Side-chain swaps in a minibinder against a Plateaulakevirus head protein

The target was the head stabilization/decoration protein from Plateaulakevirus.

Target sequence: MNRLESVSQFYSDLVLGVVEASDIGYSVEEVSVTWAASMAAGALLKADGTWAAIADAANVASVLIDARVTREAQDFVVGTQYKLVVAKRALTLNKNLLKFSDGAINAAGVTALEAKGIKVTDKVVG

Starting minibinder sequence: SSSSERERRKRLKIIALNGIIIRLLMKKAAKAKKEGDEEEYERILKDIISHMIDMIEEMEELLLQ

Co-folded model of the target and the binder:
Amino acid sequence: MNRLESVSQFYSDLVLGVVEASDIGYSVEEVSVTWAASMAAGALLKADGTWAAIADAANVASVLIDARVTREAQDFVVGTQYKLVVAKRALTLNKNLLKFSDGAINAAGVTALEAKGIKVTDKVVG
Amino acid sequence: SSSSERERRKRLKIIALNGIIIRLLMKKAAKAKKEGDEEEYERILKDIISHMIDMIEEMEELLLQ
């Protein structure tokens, strides 16, 4: 599998369901994200656009879903802010791809996302 | 569902997601233009184009199935 196929496969695996919303900006939003080492699509973000640690689980506000971070990962500089698209509501995401800066998503992180109307499933991807 | 049908549904979901993102960005571009913020307008147009390319590539893959 070449790099383009890998990027496309990863992105389609992260977002498992889309609800067509009537209001523009309901499901997704563009936010300033502070880039961090090893950050990727699926990163759990705090309201200030920084990557949440496990200790911050209650403060998760959104999930990084912008495909550009996967396609262009080498172009992002740690500590620099980028305007990127995040999931806020009304999407279904693959739990296995959701990450804190220091580990995989936990029950508190799932609770925080579901309270915002983001469904999280641990569906096995083959 | 077959593996091929699962892939088709995944592609349609990505097309829909890109559509939602493009609509958001078009609203932001209209605001930037109204405010005379040319740098922001150009940034957003480049982002729109990137998402459109992703959407077109997914549509082309559907035509090959």

All structures and binding outcomes here are computed predictions, with no measured affinities behind them.

The first candidate put arginine in place of the binder's Lys13, which lay against target Leu16 and hydrogen-bonded to its backbone. The swap was predicted to stabilize the complex, and this design became the current lead. Arg13 bonded to the backbone of target Val15 and stretched along Leu16, Gly17 and Val18. Its broad guanidinium group probably suited this stretch of chain well enough to offset a lost salt bridge between binder Lys10 and target Asp13.

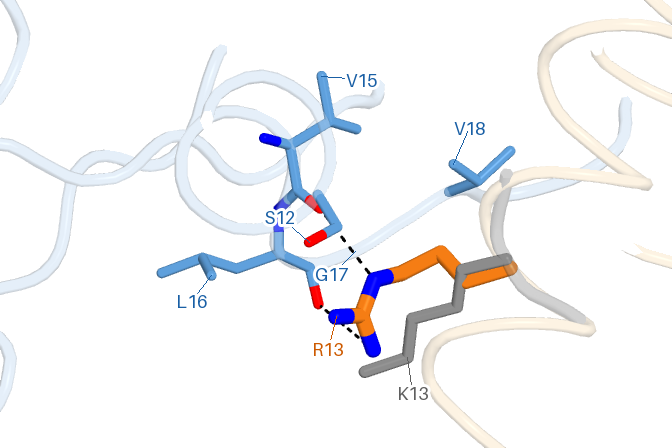
Arginine (orange) in place of binder Lys13 (gray), with target Ser12 and Val15 through Val18 in blue. Here and below, any dashes link polar atoms that lie close in one sampled model; the text goes by what most predictions agree on, which may be fewer bonds.

Next came lysines in place of binder Leu17 and Ile20, with tyrosine in place of Glu40. Leu17 had touched target Tyr11 and Val15, Ile20 had met target Glu20, and Glu40 had paired with target Lys83 near Glu30. The combination was predicted to be strongly deleterious and was dropped. No reliable binding arrangement emerged. Burying a charge in the nonpolar site of Leu17 is a plausible cause, though the swaps were not separated.

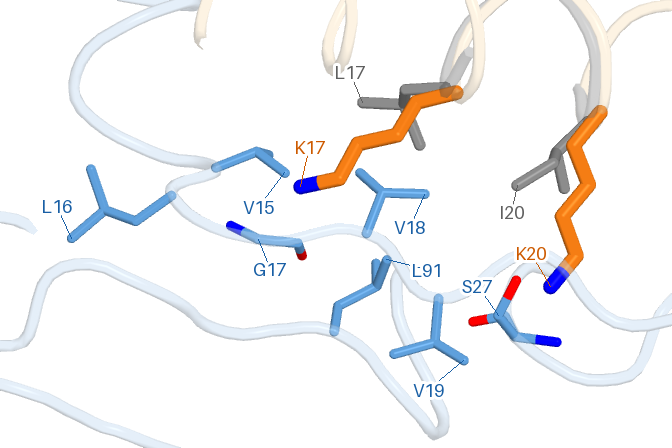
Lysines in place of binder Leu17 and Ile20, overlaid on the earlier design's pose near target Val15 through Val19, Ser27 and Leu91.

Another candidate carried tryptophan in place of binder Arg13, threonine in place of Ala16 and phenylalanine in place of Glu61. Arg13 had held the backbone of target Val15, Ala16 had grazed target Glu20, and Glu61 had no regular partner. These swaps were predicted to destabilize the complex severely, and the model could not place the binder with confidence. Tryptophan may have been unable to reproduce arginine's backbone bond, but the other swaps could share the blame.

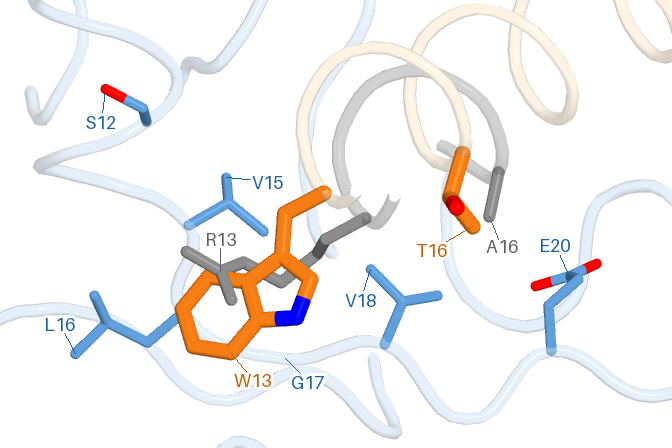
Tryptophan in place of binder Arg13 and threonine in place of Ala16, with target Ser12, Val15 through Val18 and Glu20.

The binder then received leucine in place of Ile14, tyrosine in place of Leu24 and methionine in place of Glu61. Ile14 had rested on target Tyr11 and Ser12, and Leu24 on target Ile24, Val28 and Glu29, while Glu61 was free. Predicted to be beneficial, all three were carried forward. Leu14 kept the same partners and Met61 found no lasting one. Tyr24 covered target Gly25 and Val28 through Glu30, hydrogen-bonding to the Glu30 backbone. Binder Lys28 also gained a salt bridge to target Glu30, and binder Ala16 settled against target Glu20. A ring that both covers a strand and bonds to it is an attractive explanation, although tyrosine was never tested alone.

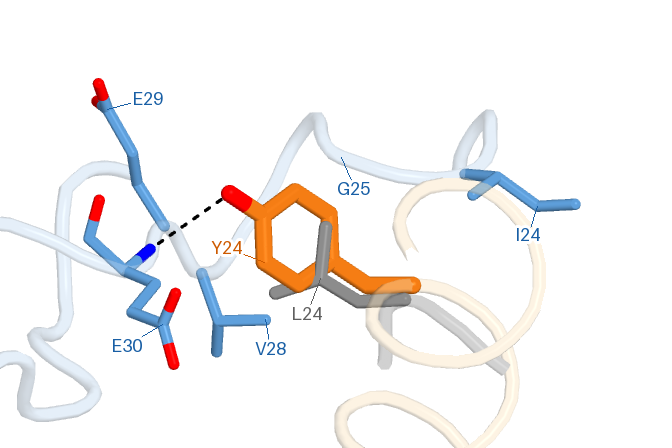
Tyrosine in place of binder Leu24, with target Ile24, Gly25, Val28, Glu29 and Glu30.

Glutamine in place of binder Asp54 changed a residue that formed a salt bridge with target Arg71. The swap was predicted to destabilize the complex, so the current lead stood. Gln54 leaned on target Tyr11 and Ala67, while binder Asp47 came near the similarly charged target Asp66. Leaving Arg71 without its acidic partner probably cost more than the new contacts returned.

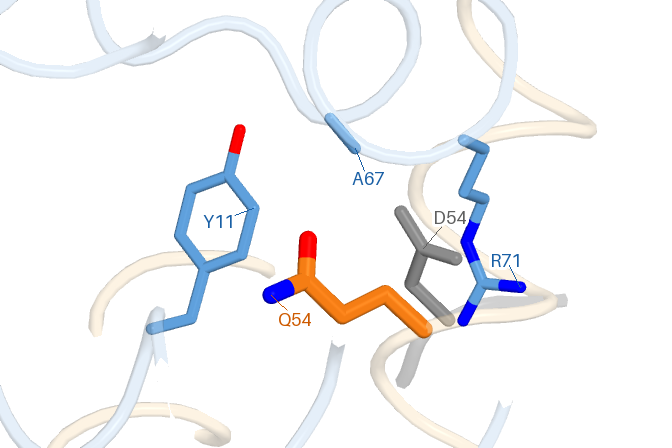
Glutamine in place of binder Asp54, with target Tyr11, Ala67 and Arg71.

The following candidate had leucine in place of binder Ile21, which sat against target Val28 and Val85. This single swap was predicted to be highly deleterious, leaving no trustworthy pose to inspect. Since the two side chains are isomers, the site probably depended on the beta-branched shape of isoleucine as well as its hydrophobicity.

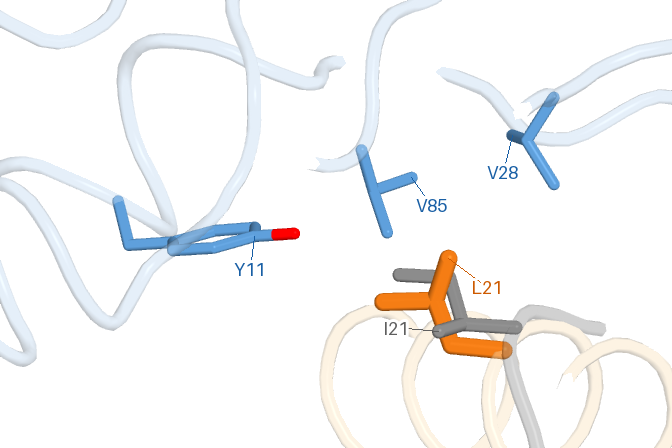
Leucine in place of binder Ile21, with target Tyr11, Val28 and Val85.

Histidine in place of binder Arg11, phenylalanine in place of Asn18 and glutamate in place of Ile53 were tried together. Arg11 had just brushed target Ser8, and the others had no consistent contact. The set was predicted to stabilize the complex and became the current lead. His11 still only brushed Ser8, Phe18 skimmed target Ala67, and Glu53 had no settled partner. Elsewhere, binder Ser50 and Met61 reached target Arg68 and Ser8, respectively, while binder Leu17 left target Val18. These contacts did not clearly explain the gain.

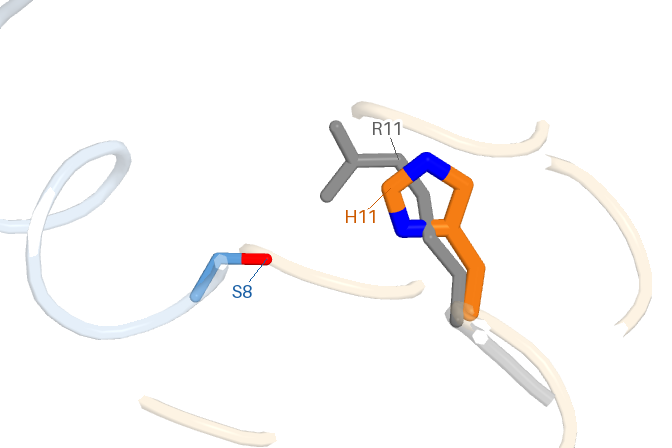
Histidine in place of binder Arg11, with target Ser8.

The next candidate combined valine in place of binder Leu17, phenylalanine in place of Asp47 and arginine in place of His51. On the target, Leu17 had touched Val15 and Leu91, Asp47 had formed a salt bridge with Arg68, and His51 had lain lightly by Asp66 through Arg68 and Val85. Together they were predicted to destabilize the complex greatly. The binder shifted, and its Ile21 lost both valine partners. Val17 met target Tyr11 and Val15, Phe47 lay on target Arg68 and Val85, and Arg51 approached target Arg71. Removing an acid and adding a positive charge beside these arginines may have driven the shift.

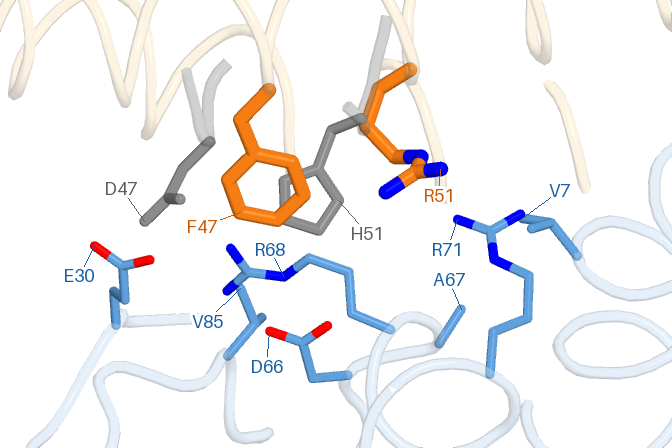
Phenylalanine in place of binder Asp47 and arginine in place of His51, with target residues including Arg68, Arg71 and Val85.

Valine in place of binder Ile15 shortened a side chain that made no sustained contact with the target. It was predicted to be neutral and was not kept. Valine also stayed clear of the target, presumably making the missing methyl group unimportant.

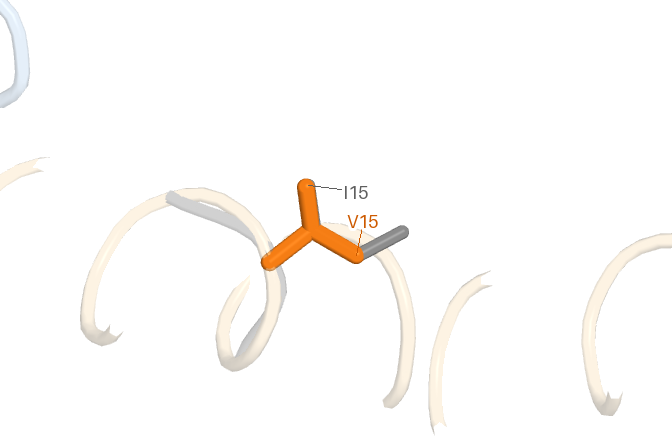
Valine in place of binder Ile15, with no target residue near enough to draw.

Then came tyrosine in place of binder Lys10, which rested against target Ser12. This swap was predicted to be deleterious. Tyr10 still touched Ser12, but binder Arg13 lost a hydrogen bond to that residue's backbone, suggesting that the ring disturbed its neighbor without adding anything useful.

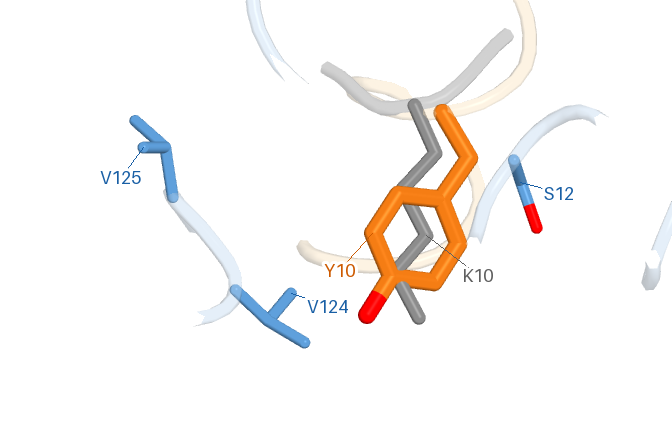
Tyrosine in place of binder Lys10, with target Ser12, Val124 and Val125.

A further candidate put glutamate in place of binder Ile20, threonine in place of Asp47 and aspartate in place of Glu57. Ile20 had contacted target Glu20 and Val28, Asp47 had paired with target Arg68 near Glu30, and Glu57 had touched target Leu4 near Glu5. The net effect was predicted to be neutral, leaving the current lead unchanged. The new residues at 20 and 47 made only glancing contacts, while Asp57 retained Leu4 and binder Met61 joined it there. That packing, and relief of the repulsion from target Glu30, may have balanced the losses.

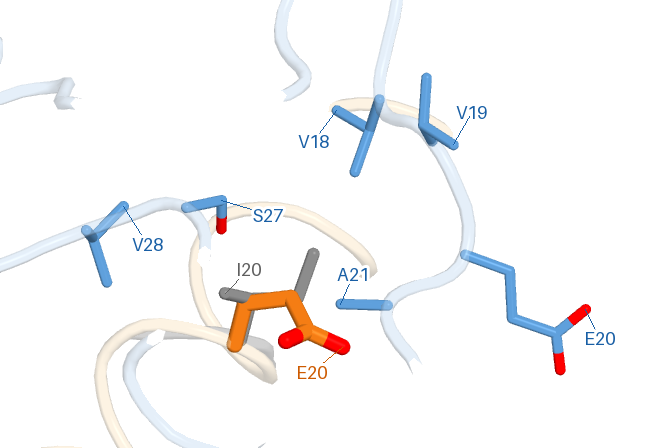
Glutamate in place of binder Ile20, with target Val18 through Ala21, Ser27 and Val28.

Glutamate in place of binder Asp54, aspartate in place of Glu57 and histidine in place of Glu58 followed. The old residues had, respectively, paired with target Arg71, touched target Leu4 and hydrogen-bonded to target Ser8. This candidate was predicted to be strongly deleterious. Both new acids formed salt bridges with Arg71, and Asp57 added one with target Arg3. However, His58 touched Ser8 without bonding to it, binder Leu14 and Met61 left that serine, and binder Ser50 lost its bond to Arg71. The added salt bridges apparently could not compensate.

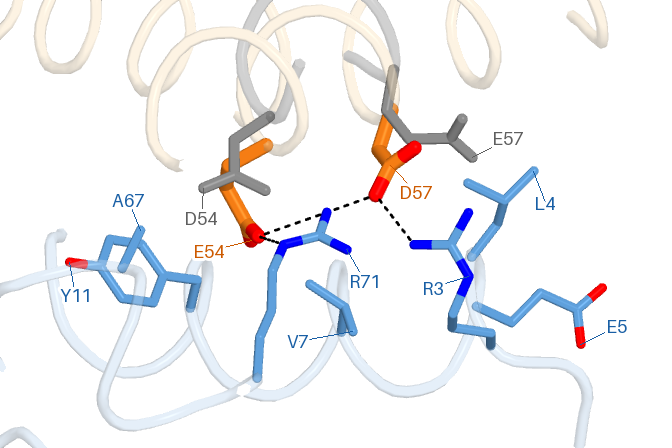
Glutamate in place of binder Asp54 and aspartate in place of Glu57, with target residues including Arg3, Leu4, Ala67 and Arg71.

Glutamine in place of binder Asp54, still paired with target Arg71, was then tried in the current lead containing His11, Phe18 and Glu53. Here it was predicted to stabilize the complex, and it was retained. Gln54 hydrogen-bonded to target Arg71 and the Leu4 backbone and lay against Val7. Binder Phe18 and Leu25 gained contacts with target Tyr11 and Val85, respectively. In this design binder Glu53 formed a salt bridge with Arg71, which suggests why the earlier outcome reversed: a neighboring acid could now satisfy the arginine, freeing position 54 for hydrogen bonding.

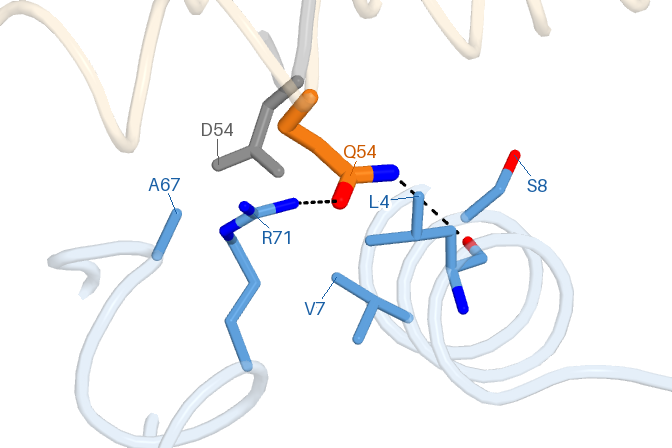
Glutamine in place of binder Asp54, with target Leu4, Val7, Ser8, Ala67 and Arg71.

The next set was valine in place of binder Ile49, threonine in place of Ser50 and histidine in place of Glu58. Ile49 had no stable partner, Ser50 had touched target Arg68 and bonded to Arg71 and Glu72, and Glu58 had bonded to target Ser8. The swaps were predicted to destabilize the complex substantially. Val49 stayed off the target, while Thr50 and His58 kept their packing but lost their hydrogen bonds. Binder Gln54 also let go of target Leu4 and Val7, so the damage may have been cumulative.

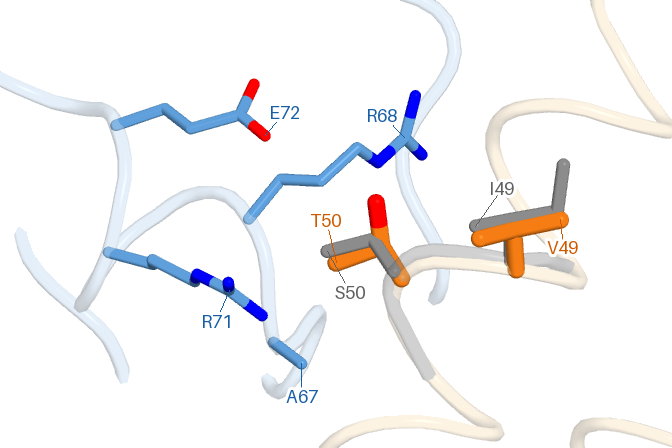
Threonine in place of binder Ser50 and valine in place of Ile49, with target Ala67, Arg68, Arg71 and Glu72.

Threonine in place of binder Ser50, the partner of target Arg68, Arg71 and Glu72, was also tested alone. Predicted to be neutral, it was not adopted. Thr50 kept only the Arg68 contact, and binder Gln54 lost its bond to target Leu4. Those hydrogen bonds thus seemed dispensable, and threonine alone did not account for the preceding drop.

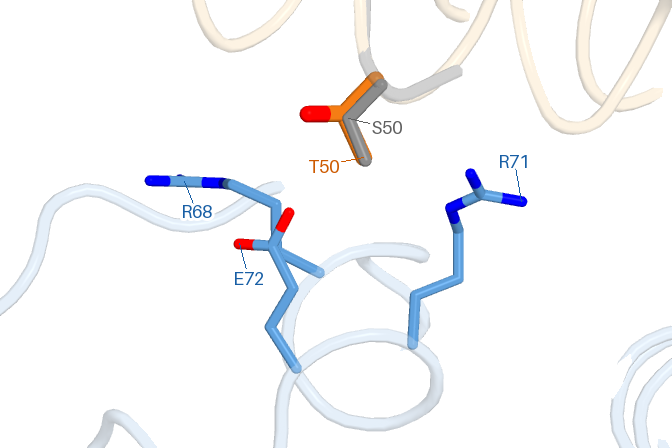
Threonine in place of binder Ser50, with target Arg68, Arg71 and Glu72.

Isoleucine in place of binder Ala16 enlarged a residue lying against target Glu20. The swap was predicted to leave stability about the same, and alanine stayed. Ile16 only grazed target Val18. Binder Arg13 and Arg23 picked up target Val18 and Ile24, respectively, while binder Gln54 lost its bond to target Leu4, so small gains and losses may have cancelled.

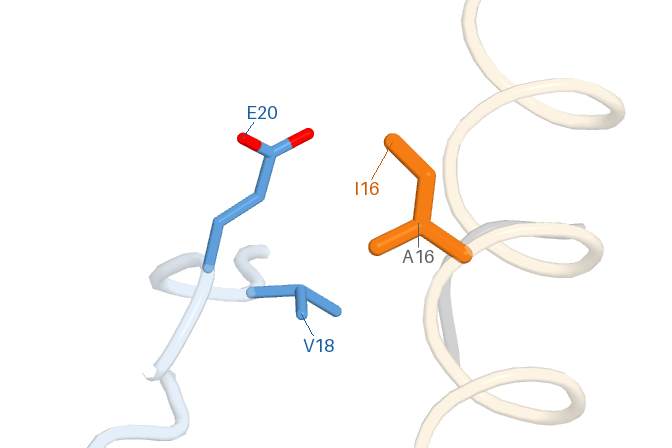
Isoleucine in place of binder Ala16, with target Val18 and Glu20.

With alanine in place of binder Lys27, a side chain resting on target Ile24 was cut back. This was predicted to be neutral, and the current lead held. Ala27 scarcely reached Ile24, suggesting that the lysine's contact with this loop contributed little.

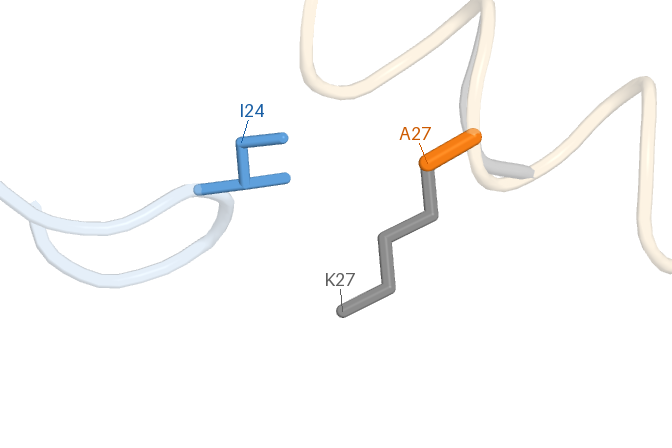
Alanine in place of binder Lys27, with target Ile24.

Histidine in place of binder Glu58, the hydrogen-bonding partner of target Ser8, was then tried by itself. It was predicted to be deleterious and was discarded. His58 made no persistent contact, and binder Leu14 and Leu25 came away from target Ser8 and Val85, respectively. Every candidate with His58 lost the Ser8 bond and fared worse, suggesting that glutamate anchored this end of the helix. The penalty here was smaller than in either combination, so the accompanying swaps probably mattered too.

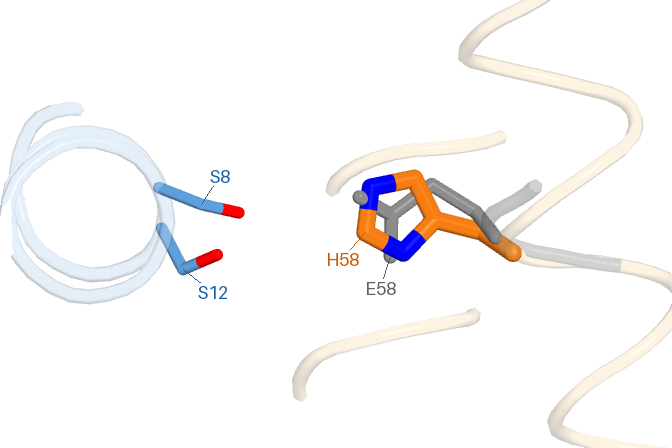
Histidine in place of binder Glu58, with target Ser8 and Ser12.

The best design overall was the one that gained Gln54 with Glu53 already present. It differed from the start by His11, Arg13, Leu14, Phe18, Tyr24, Glu53, Gln54 and Met61, which together were predicted to stabilize the complex greatly, with a confidently modelled interface.

Final sequence: SSSSERERRKHLRLIALFGIIIRYLMKKAAKAKKEGDEEEYERILKDIISHMEQMIEEMEMLLLQ

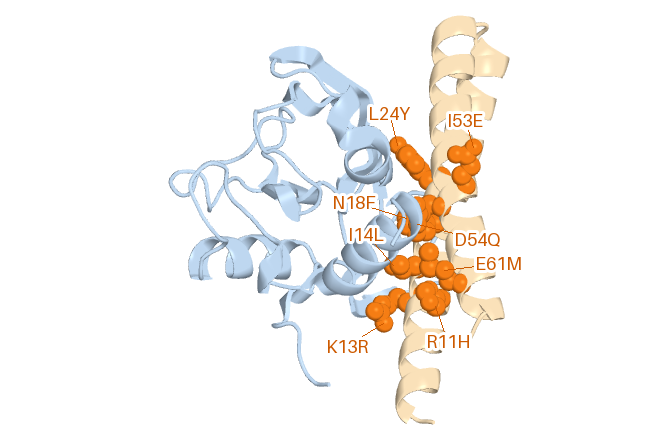
The whole final complex, with the target in pale blue, the binder in pale orange and side chains that differ from the start as orange spheres.

On the binder's first helix, the predictions favored nonpolar side chains at 14, 17 and 21, facing target Tyr11, Val15, Leu91, Val28 and Val85, with the clearest case for isoleucine at 21. Flanking them, they favored side chains able to bond to the target's backbone: arginine at 13 and, on evidence from a combined swap, tyrosine at 24. On the second helix they favored an acid at 53 or 54 for target Arg71, glutamine at 54 when Glu53 was present, and glutamate at 58 for target Ser8. Binder positions 15, 16, 27 and 50 tolerated the single swaps tried. The predictions argued against leucine at 21, tyrosine at 10 and histidine at 58 and, less certainly because they came with other swaps, against lysine at 17, tryptophan at 13 and added positive charge facing target Arg68 and Arg71.